# Designing a nanobody against a DUF2116 zinc-ribbon protein

The target is a DUF2116 family zinc-ribbon domain-containing protein from Bacteroidota, possibly just one domain of it.

Target sequence: MSNERKCLECGDTLRGRADQKFCGVHCRSSYNNKRLSATNNTIRRINRILRKNQLILSHLNPKGKTTVSKTELNFQGFHFGYQTHVQTTRQGRVYHFIYDQGYSLVDADKVMLVHKQE

Starting nanobody (VHH): QVQLQESGGGLVQAGGSLRLSCAASGSDFEIVGNDWDRQAPGKQRELVATIHEGGRTNYADSVKGRFTISRDNAKNTVYLQMNSLKPEDTAVYYCNALVQLRGRRFRDYWGQGTQVTVSS

Predicted starting complex, target first:
Amino acid sequence: MSNERKCLECGDTLRGRADQKFCGVHCRSSYNNKRLSATNNTIRRINRILRKNQLILSHLNPKGKTTVSKTELNFQGFHFGYQTHVQTTRQGRVYHFIYDQGYSLVDADKVMLVHKQE
Amino acid sequence: QVQLQESGGGLVQAGGSLRLSCAASGSDFEIVGNDWDRQAPGKQRELVATIHEGGRTNYADSVKGRFTISRDNAKNTVYLQMNSLKPEDTAVYYCNALVQLRGRRFRDYWGQGTQVTVSS
């Protein structure tokens, strides 16, 4: 086991405090940017799913309000687990939104689609 | 059905360039977006570049300024121009097409992948 402390980014021997992990600001920034890249990849992959969901709802609901079956949404490749936000009306109805396109489960197979213009 | 055919992979020295192509074929479809993903052995699949139906592009931080995605709509072909290649760009590259089929259905199609190997 080596007692030499090395920079987590470049591998150079460290000469500072025992809790020092990087030889300088440049290496600390580079290391942290690589960790952010993994998170950003996850965000981009989820955004790909959200984009598809939004396109499906937009296409099925050109008039701004319609009812479709849950079977139809599944057939289109809709991902029910992916949404941007949820709104609950005063009457207790829950709307799931992917950006400007929303849906509400009316019963076991009936889904109401809504378009929220802003 | 839509089929995607990738080409342009291979072995290149660090600092070099490659251009990947992905041609979509089939009947009665419209491409609404394209992605390029890559996967190196032992690593997570990474979304590298996106081109949206209006031409807007987005890139992973690791490739910004070096890679350019473009599309020729007349040929239903998406390209990935890869410049200033580094050994860490070594991976299998997969193209994606998000397609609207006749009957208003949306489907994702993926190519089989093409190997890019960057030597030092």

The site is helical, running from target Ser37 to His59 and taking in Phe75 and Gln76. Numbering is sequential along each chain and follows no antibody scheme. All structures and binding changes here are computed predictions, not measurements.

## 1. What happens with aromatic swaps at 35 and 106?

The binder's aspartate 35 goes to tyrosine and phenylalanine 106 to tryptophan. Asp35 forms salt bridges with target Arg48 and Arg51, while Phe106 rests against target Leu55, Ile56 and His59.

Predicted binding is greatly reduced, and no reliable pose emerges. Lost charge pairing or crowding by the larger ring could be responsible.

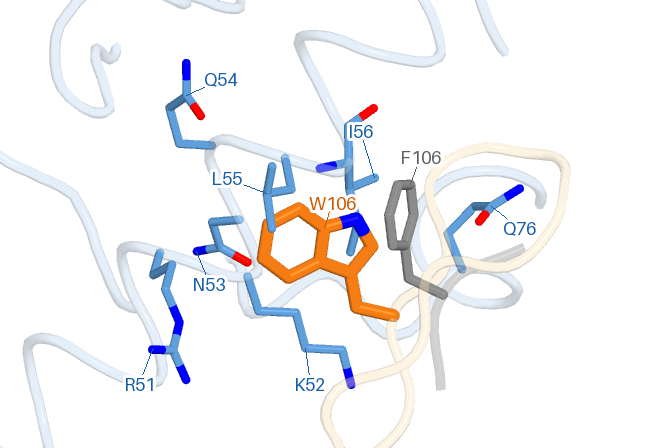
Phenylalanine 106 to tryptophan, overlaid on the earlier pose near target Leu55 and Ile56, with the old side chain gray, the new one orange and target residues blue. Here and below, any dashes link polar atoms that lie close in one sampled model; only those that persist from model to model count as bonds in the text.

## 2. How do a shorter acid and a larger side chain fare?

Glutamate 53 changes to aspartate and leucine 98 to tryptophan. Glu53 has no lasting target contact, and Leu98, in CDR3, leans on target Lys52.

The pair is predicted to stabilize the complex and becomes the best design so far. Asp53 stays out of contact, but Trp98 spans target Lys52, Leu55 and Ile56. Covering more nonpolar surface probably explains the gain.

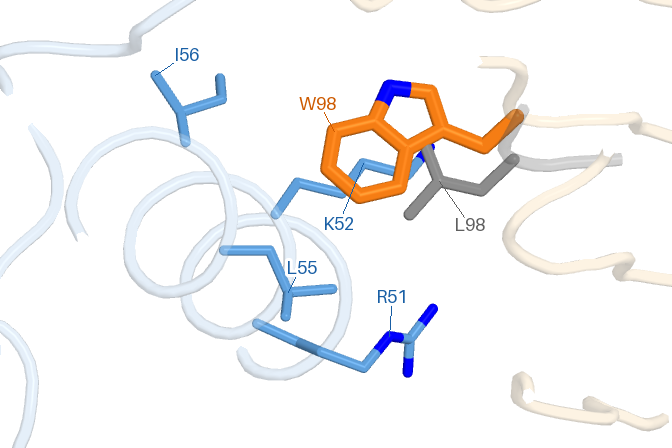
Leucine 98 to tryptophan, beside target Lys52, Leu55 and Ile56.

## 3. What do two swaps late in CDR3 do?

Phenylalanine 106 becomes leucine and aspartate 108 becomes threonine. Phe106 lies against target Ile56 and His59, with a backbone hydrogen bond to Gln76. Asp108 pairs with target Lys52.

Predicted binding is reduced. The pose shifts, Leu106 only grazes the target and Thr108 loses the salt bridge. New contacts with target Arg51 and His59 apparently fail to compensate.

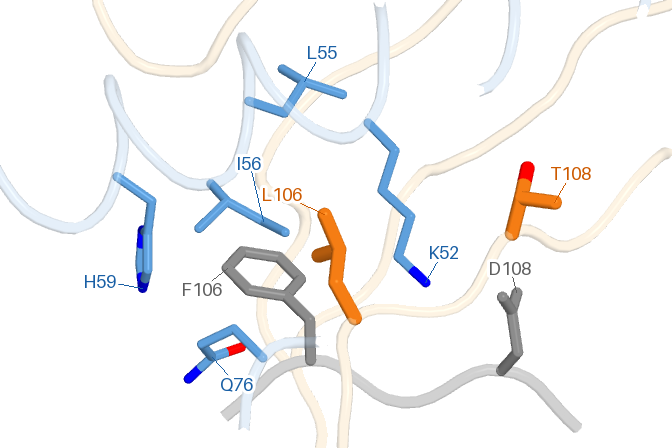
Phenylalanine 106 to leucine and aspartate 108 to threonine, near target Lys52, Ile56 and His59.

## 4. What follows from replacing two asparagines?

This round takes asparagine 58 to aspartate and asparagine 96 to threonine. The originals just brush target Arg44 and Lys52, respectively.

The combination is computed to be strongly unfavorable, leaving no dependable pose. Such faint contacts do not explain the drop, and neither swap can be singled out.

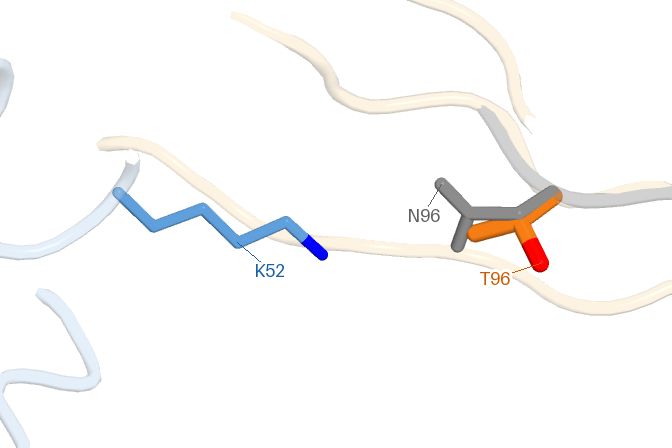
Asparagine 96 to threonine, overlaid on the earlier pose near target Lys52.

## 5. How does methionine fare at 100?

The only swap is glutamine 100 to methionine, at a CDR3 residue that hydrogen-bonds to target His59.

It is predicted to destabilize the complex. Met100 settles against target His59 and Gln76, but the binder moves. Framework Asp37 trades target Arg48 for Arg44, and framework contacts with target Asn41 are lost. That rearrangement may cost more than the packing returns.

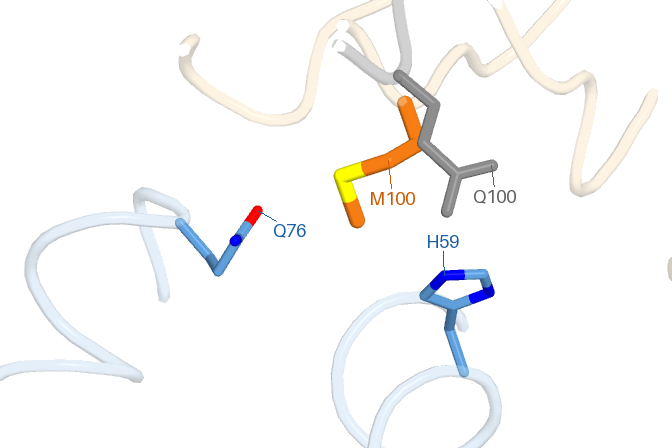
Glutamine 100 to methionine, beside target His59 and Gln76.

## 6. What about smaller residues at 58 and 98?

Asparagine 58 goes to serine and tryptophan 98 back to leucine. Asn58 skims target Arg44, while Trp98 covers target Lys52, Leu55 and Ile56.

Predicted binding is reduced. Ser58 makes no stable contact and Leu98 reaches only target Lys52, so lost nonpolar coverage is the likelier cause.

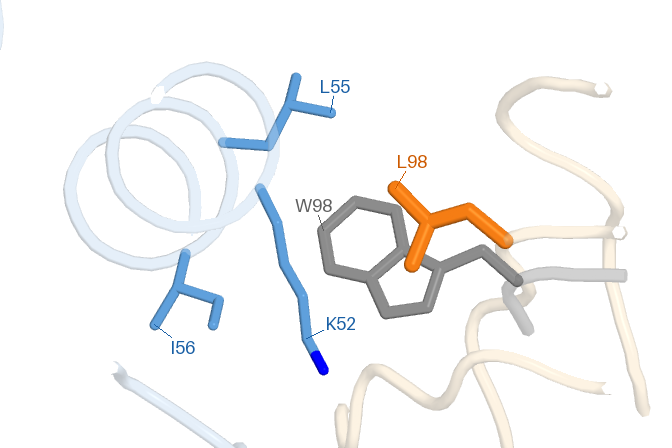
Tryptophan 98 to leucine, near target Lys52, Leu55 and Ile56.

## 7. Does a side chain at 103 matter?

Glycine 103, a CDR3 residue with no persistent target contact, changes to histidine.

Predicted binding is essentially unchanged, and the glycine stays. His103 finds no partner either, which suggests that its ring adds nothing to the interface.

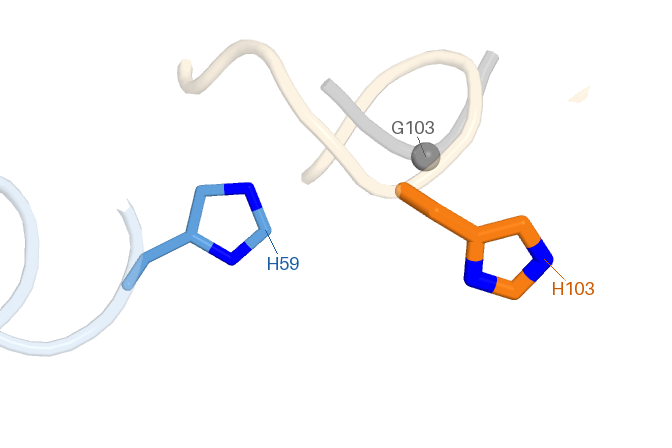
Glycine 103 to histidine, with target His59.

## 8. What if bulk moves from CDR3 to CDR1?

Valine 32 becomes isoleucine and tryptophan 98 becomes leucine. Val32 lightly touches target Leu55, which Trp98 covers along with Lys52 and Ile56.

The trade is computed to be unfavorable. Ile32 does pack against target Leu55, but Leu98 keeps only Lys52. One extra carbon seems a poor substitute for the broad indole ring.

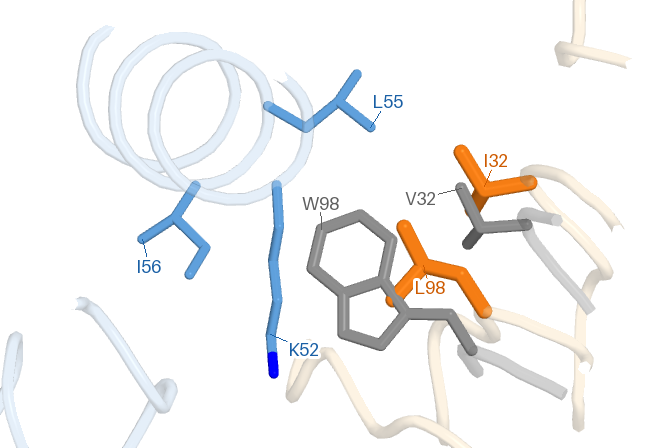
Valine 32 to isoleucine and tryptophan 98 to leucine, near target Lys52, Leu55 and Ile56.

## 9. How do swaps at 52 and 98 combine?

Histidine 52 goes to phenylalanine and tryptophan 98 to leucine. His52, in CDR2, both hydrogen-bonds to and lies against target Arg51. Trp98 sits on target Lys52, Leu55 and Ile56.

Predicted binding is sharply reduced, with no credible pose. Disturbing two neighboring contact patches at once may be too much.

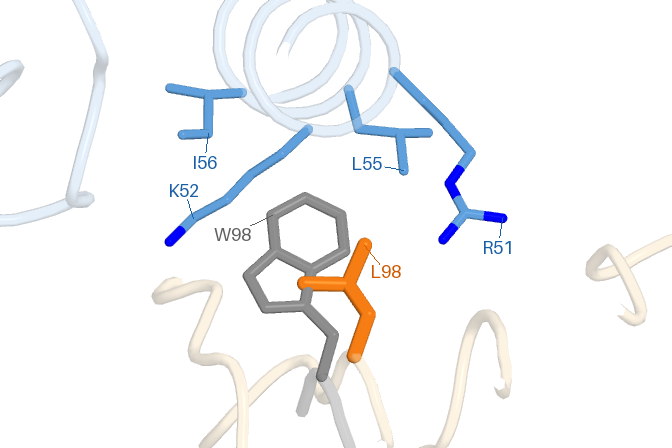
Tryptophan 98 to leucine, near target Arg51, Lys52, Leu55 and Ile56.

## 10. What happens with swaps at 29 and 52?

Phenylalanine 29 changes to serine and histidine 52 to phenylalanine. Phe29 makes no steady target contact, whereas His52 engages target Arg51.

Together they are predicted to destabilize the complex. Phe52 keeps the packing without the hydrogen bond, and Ser29 touches nothing consistently. The lost bond might matter, but so might a change in CDR1 shape.

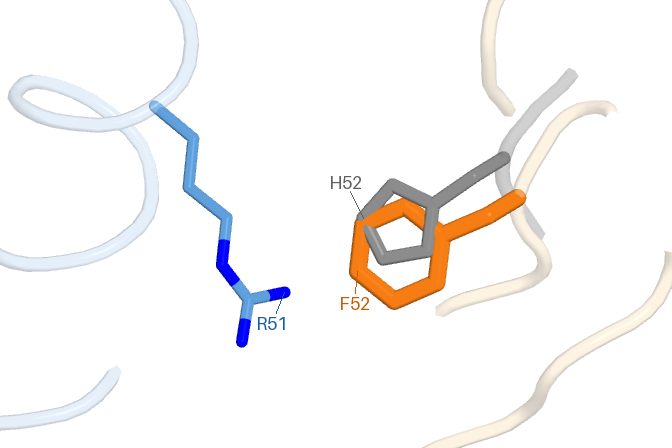
Histidine 52 to phenylalanine, beside target Arg51.

## 11. How does a branched side chain fare at 52?

Histidine 52 to isoleucine is tried alone, replacing the ring that packs against and hydrogen-bonds to target Arg51.

Predicted binding is about the same, so the swap is not kept. Ile52 still contacts target Arg51, and binder Asn58 gains a hydrogen bond to target Arg44. The histidine's bond therefore looks replaceable.

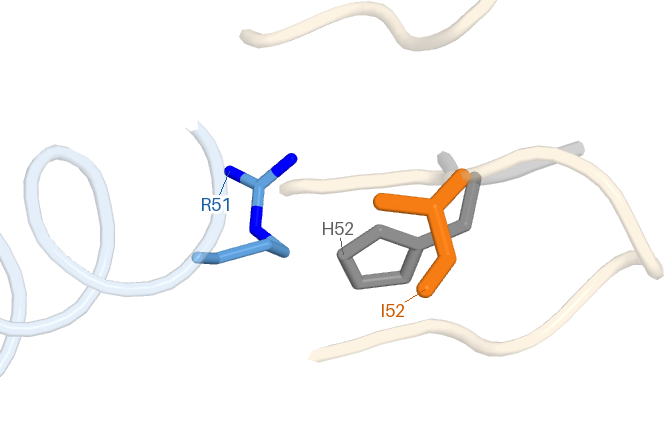
Histidine 52 to isoleucine, beside target Arg51.

## 12. What do tyrosine and aspartate do in CDR2?

Histidine 52 becomes tyrosine and asparagine 58 becomes aspartate. His52 is paired with target Arg51, and Asn58 only grazes target Arg44.

Predicted binding is improved, and both swaps carry forward. Tyr52 lies against target Arg51, while Asp58 forms a salt bridge with Arg44. An aromatic ring and an acid each plausibly suit arginine. Asp58 also appeared in round 4, so that drop probably involved Thr96 or the particular combination.

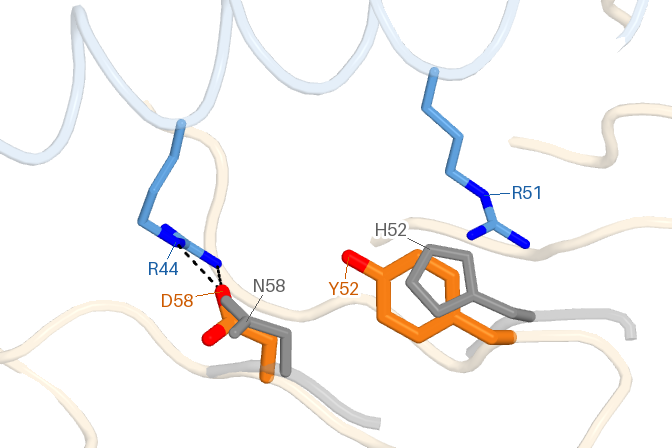
Histidine 52 to tyrosine and asparagine 58 to aspartate, with target Arg44 and Arg51.

## 13. What follows from lysine at 35 and glutamine at 98?

Aspartate 35 goes to lysine and tryptophan 98 to glutamine. Asp35 pairs with target Arg48, and Trp98 covers target Lys52, Leu55 and Ile56.

These swaps are predicted to destabilize the complex severely, and no trustworthy pose remains. Lysine probably repels the arginine, while polar glutamine is a poor match for the nonpolar patch.

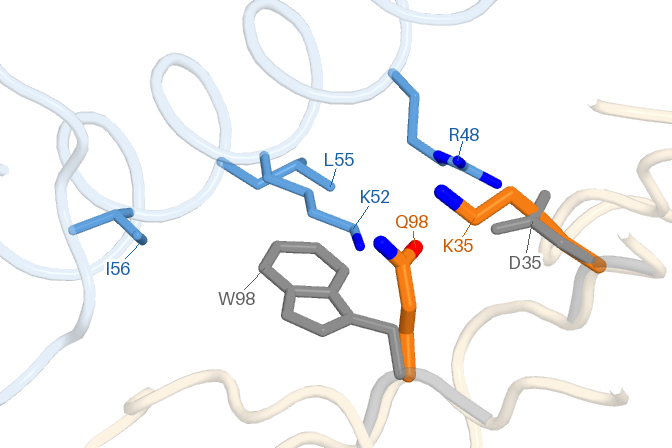
Aspartate 35 to lysine and tryptophan 98 to glutamine, overlaid on the earlier pose near target Arg48, Lys52, Leu55 and Ile56.

## 14. What happens when two glycines gain side chains?

Glycine 33 changes to isoleucine and glycine 54 to aspartate. Neither glycine holds a contact with the target.

The pair is computed to be favorable, giving a new best design so far. Ile33 brushes target Arg51, Lys52 and Leu55, and Asp54 just reaches Arg51. Elsewhere, binder Tyr52 adds packing on target Arg48, while Asp58 packs against Arg44 and the Tyr59 backbone hydrogen-bonds to it. Framework contacts with target Asn41 and Arg48 drop away. The benefit may come from this closer seating of CDR2.

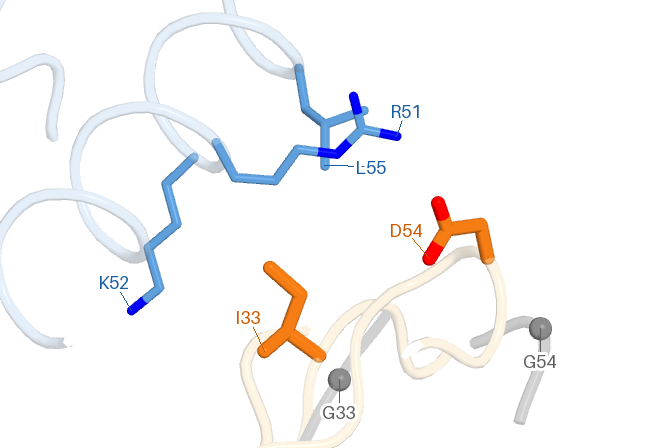
Glycine 33 to isoleucine and glycine 54 to aspartate, near target Arg51, Lys52 and Leu55.

## 15. Does the charge at 108 matter?

Aspartate 108, which forms a salt bridge with target Lys52, becomes asparagine.

Predicted binding is reduced. Asn108 hardly touches the lysine, and added packing by binder Ile33 and Arg107 does not make up the difference. Because the shape barely changes, the missing charge is the likely cause.

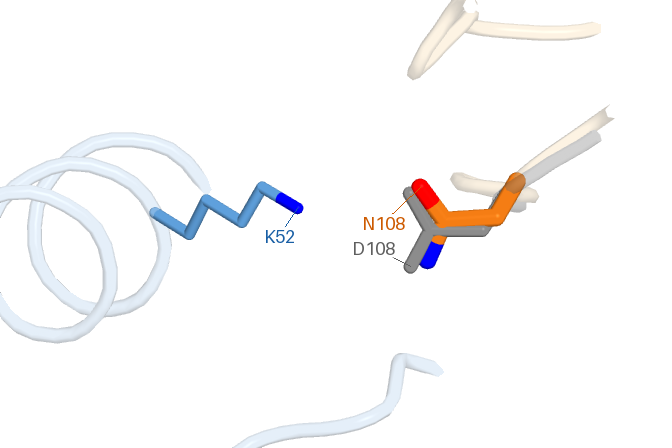
Aspartate 108 to asparagine, beside target Lys52.

## 16. What do asparagine and arginine do in CDR2?

Tyrosine 52 goes to asparagine and aspartate 58 to arginine. Tyr52 rests on target Arg48 and Arg51, and Asp58 on target Arg44.

The result is computed to be highly unfavorable. Asn52 scarcely reaches target Arg51, and Arg58 has no steady partner. Binder Asp53 loses a salt bridge to target Arg51, although some framework contacts return. Lost packing and charge repulsion probably both contribute.

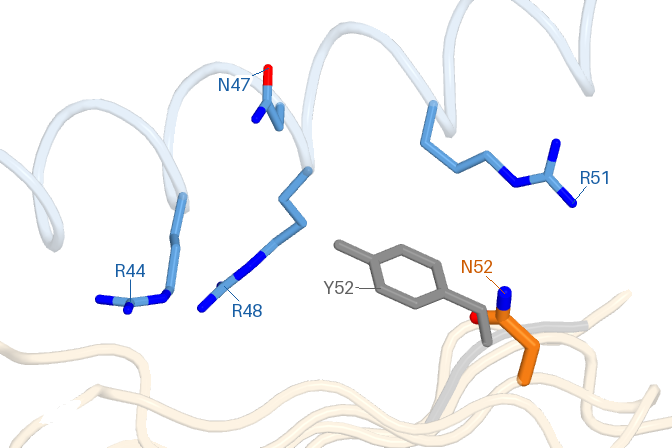
Tyrosine 52 to asparagine, near target Arg44, Arg48 and Arg51.

## 17. How does leucine fare at 100?

Glutamine 100 changes to leucine, replacing the side chain that hydrogen-bonds to target His59.

This swap is predicted to stabilize the complex and is kept. Leu100 packs against target His59, though binder Arg104 loses a backbone hydrogen bond to it. Nonpolar character alone cannot explain the gain, given methionine's result in round 5. Leucine's branched shape or the intervening swaps may make the difference.

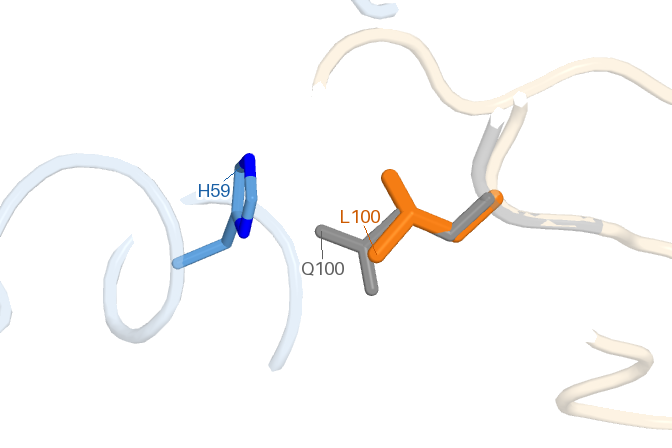
Glutamine 100 to leucine, beside target His59.

## What this target wants from a binder

The best design overall comes from round 17 and carries Ile33, Tyr52, Asp53, Asp54, Asp58, Trp98 and Leu100. Its predicted binding is greatly improved over the start, and its interface is modelled with confidence.

Final sequence: QVQLQESGGGLVQAGGSLRLSCAASGSDFEIVINDWDRQAPGKQRELVATIYDDGRTDYADSVKGRFTISRDNAKNTVYLQMNSLKPEDTAVYYCNAWVLLRGRRFRDYWGQGTQVTVSS

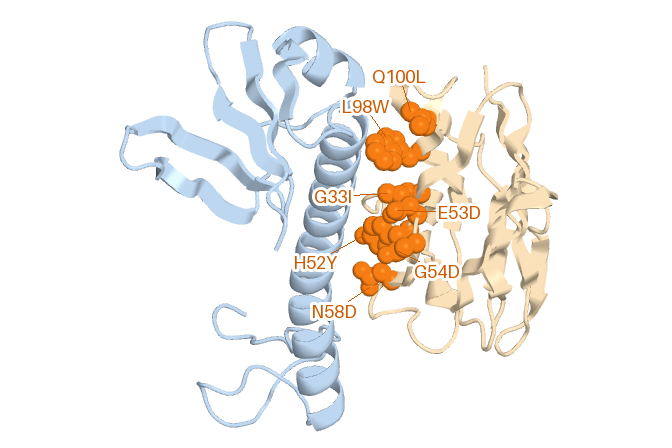
The final complex, with the target pale blue, the binder pale orange and side chains that differ from the start as orange spheres.

The predictions favor acids facing the target's basic residues. Binder Asp35 pairs with target Arg48, Asp53 with Arg51 and Asp108 with Lys52, while Asp58 sits against Arg44. The evidence is clearest for Asp108, which was swapped alone.

They also favor broad packing. Binder Tyr52 lies on target Arg48 and Arg51, Trp98 and Phe106 cover the patch around target Leu55 and Ile56, and Leu100 meets target His59. Backbone hydrogen bonds from binder Leu47 and Tyr59 to target Arg44, and from CDR3 to target His59 and Gln76, support both ends of the site.

The predictions argue against positive charge at binder positions 35 and 58, neutralizing Asp108, shrinking Trp98 or Tyr52, and replacing Phe106. Most of these swaps were tested in pairs, so their individual costs remain uncertain.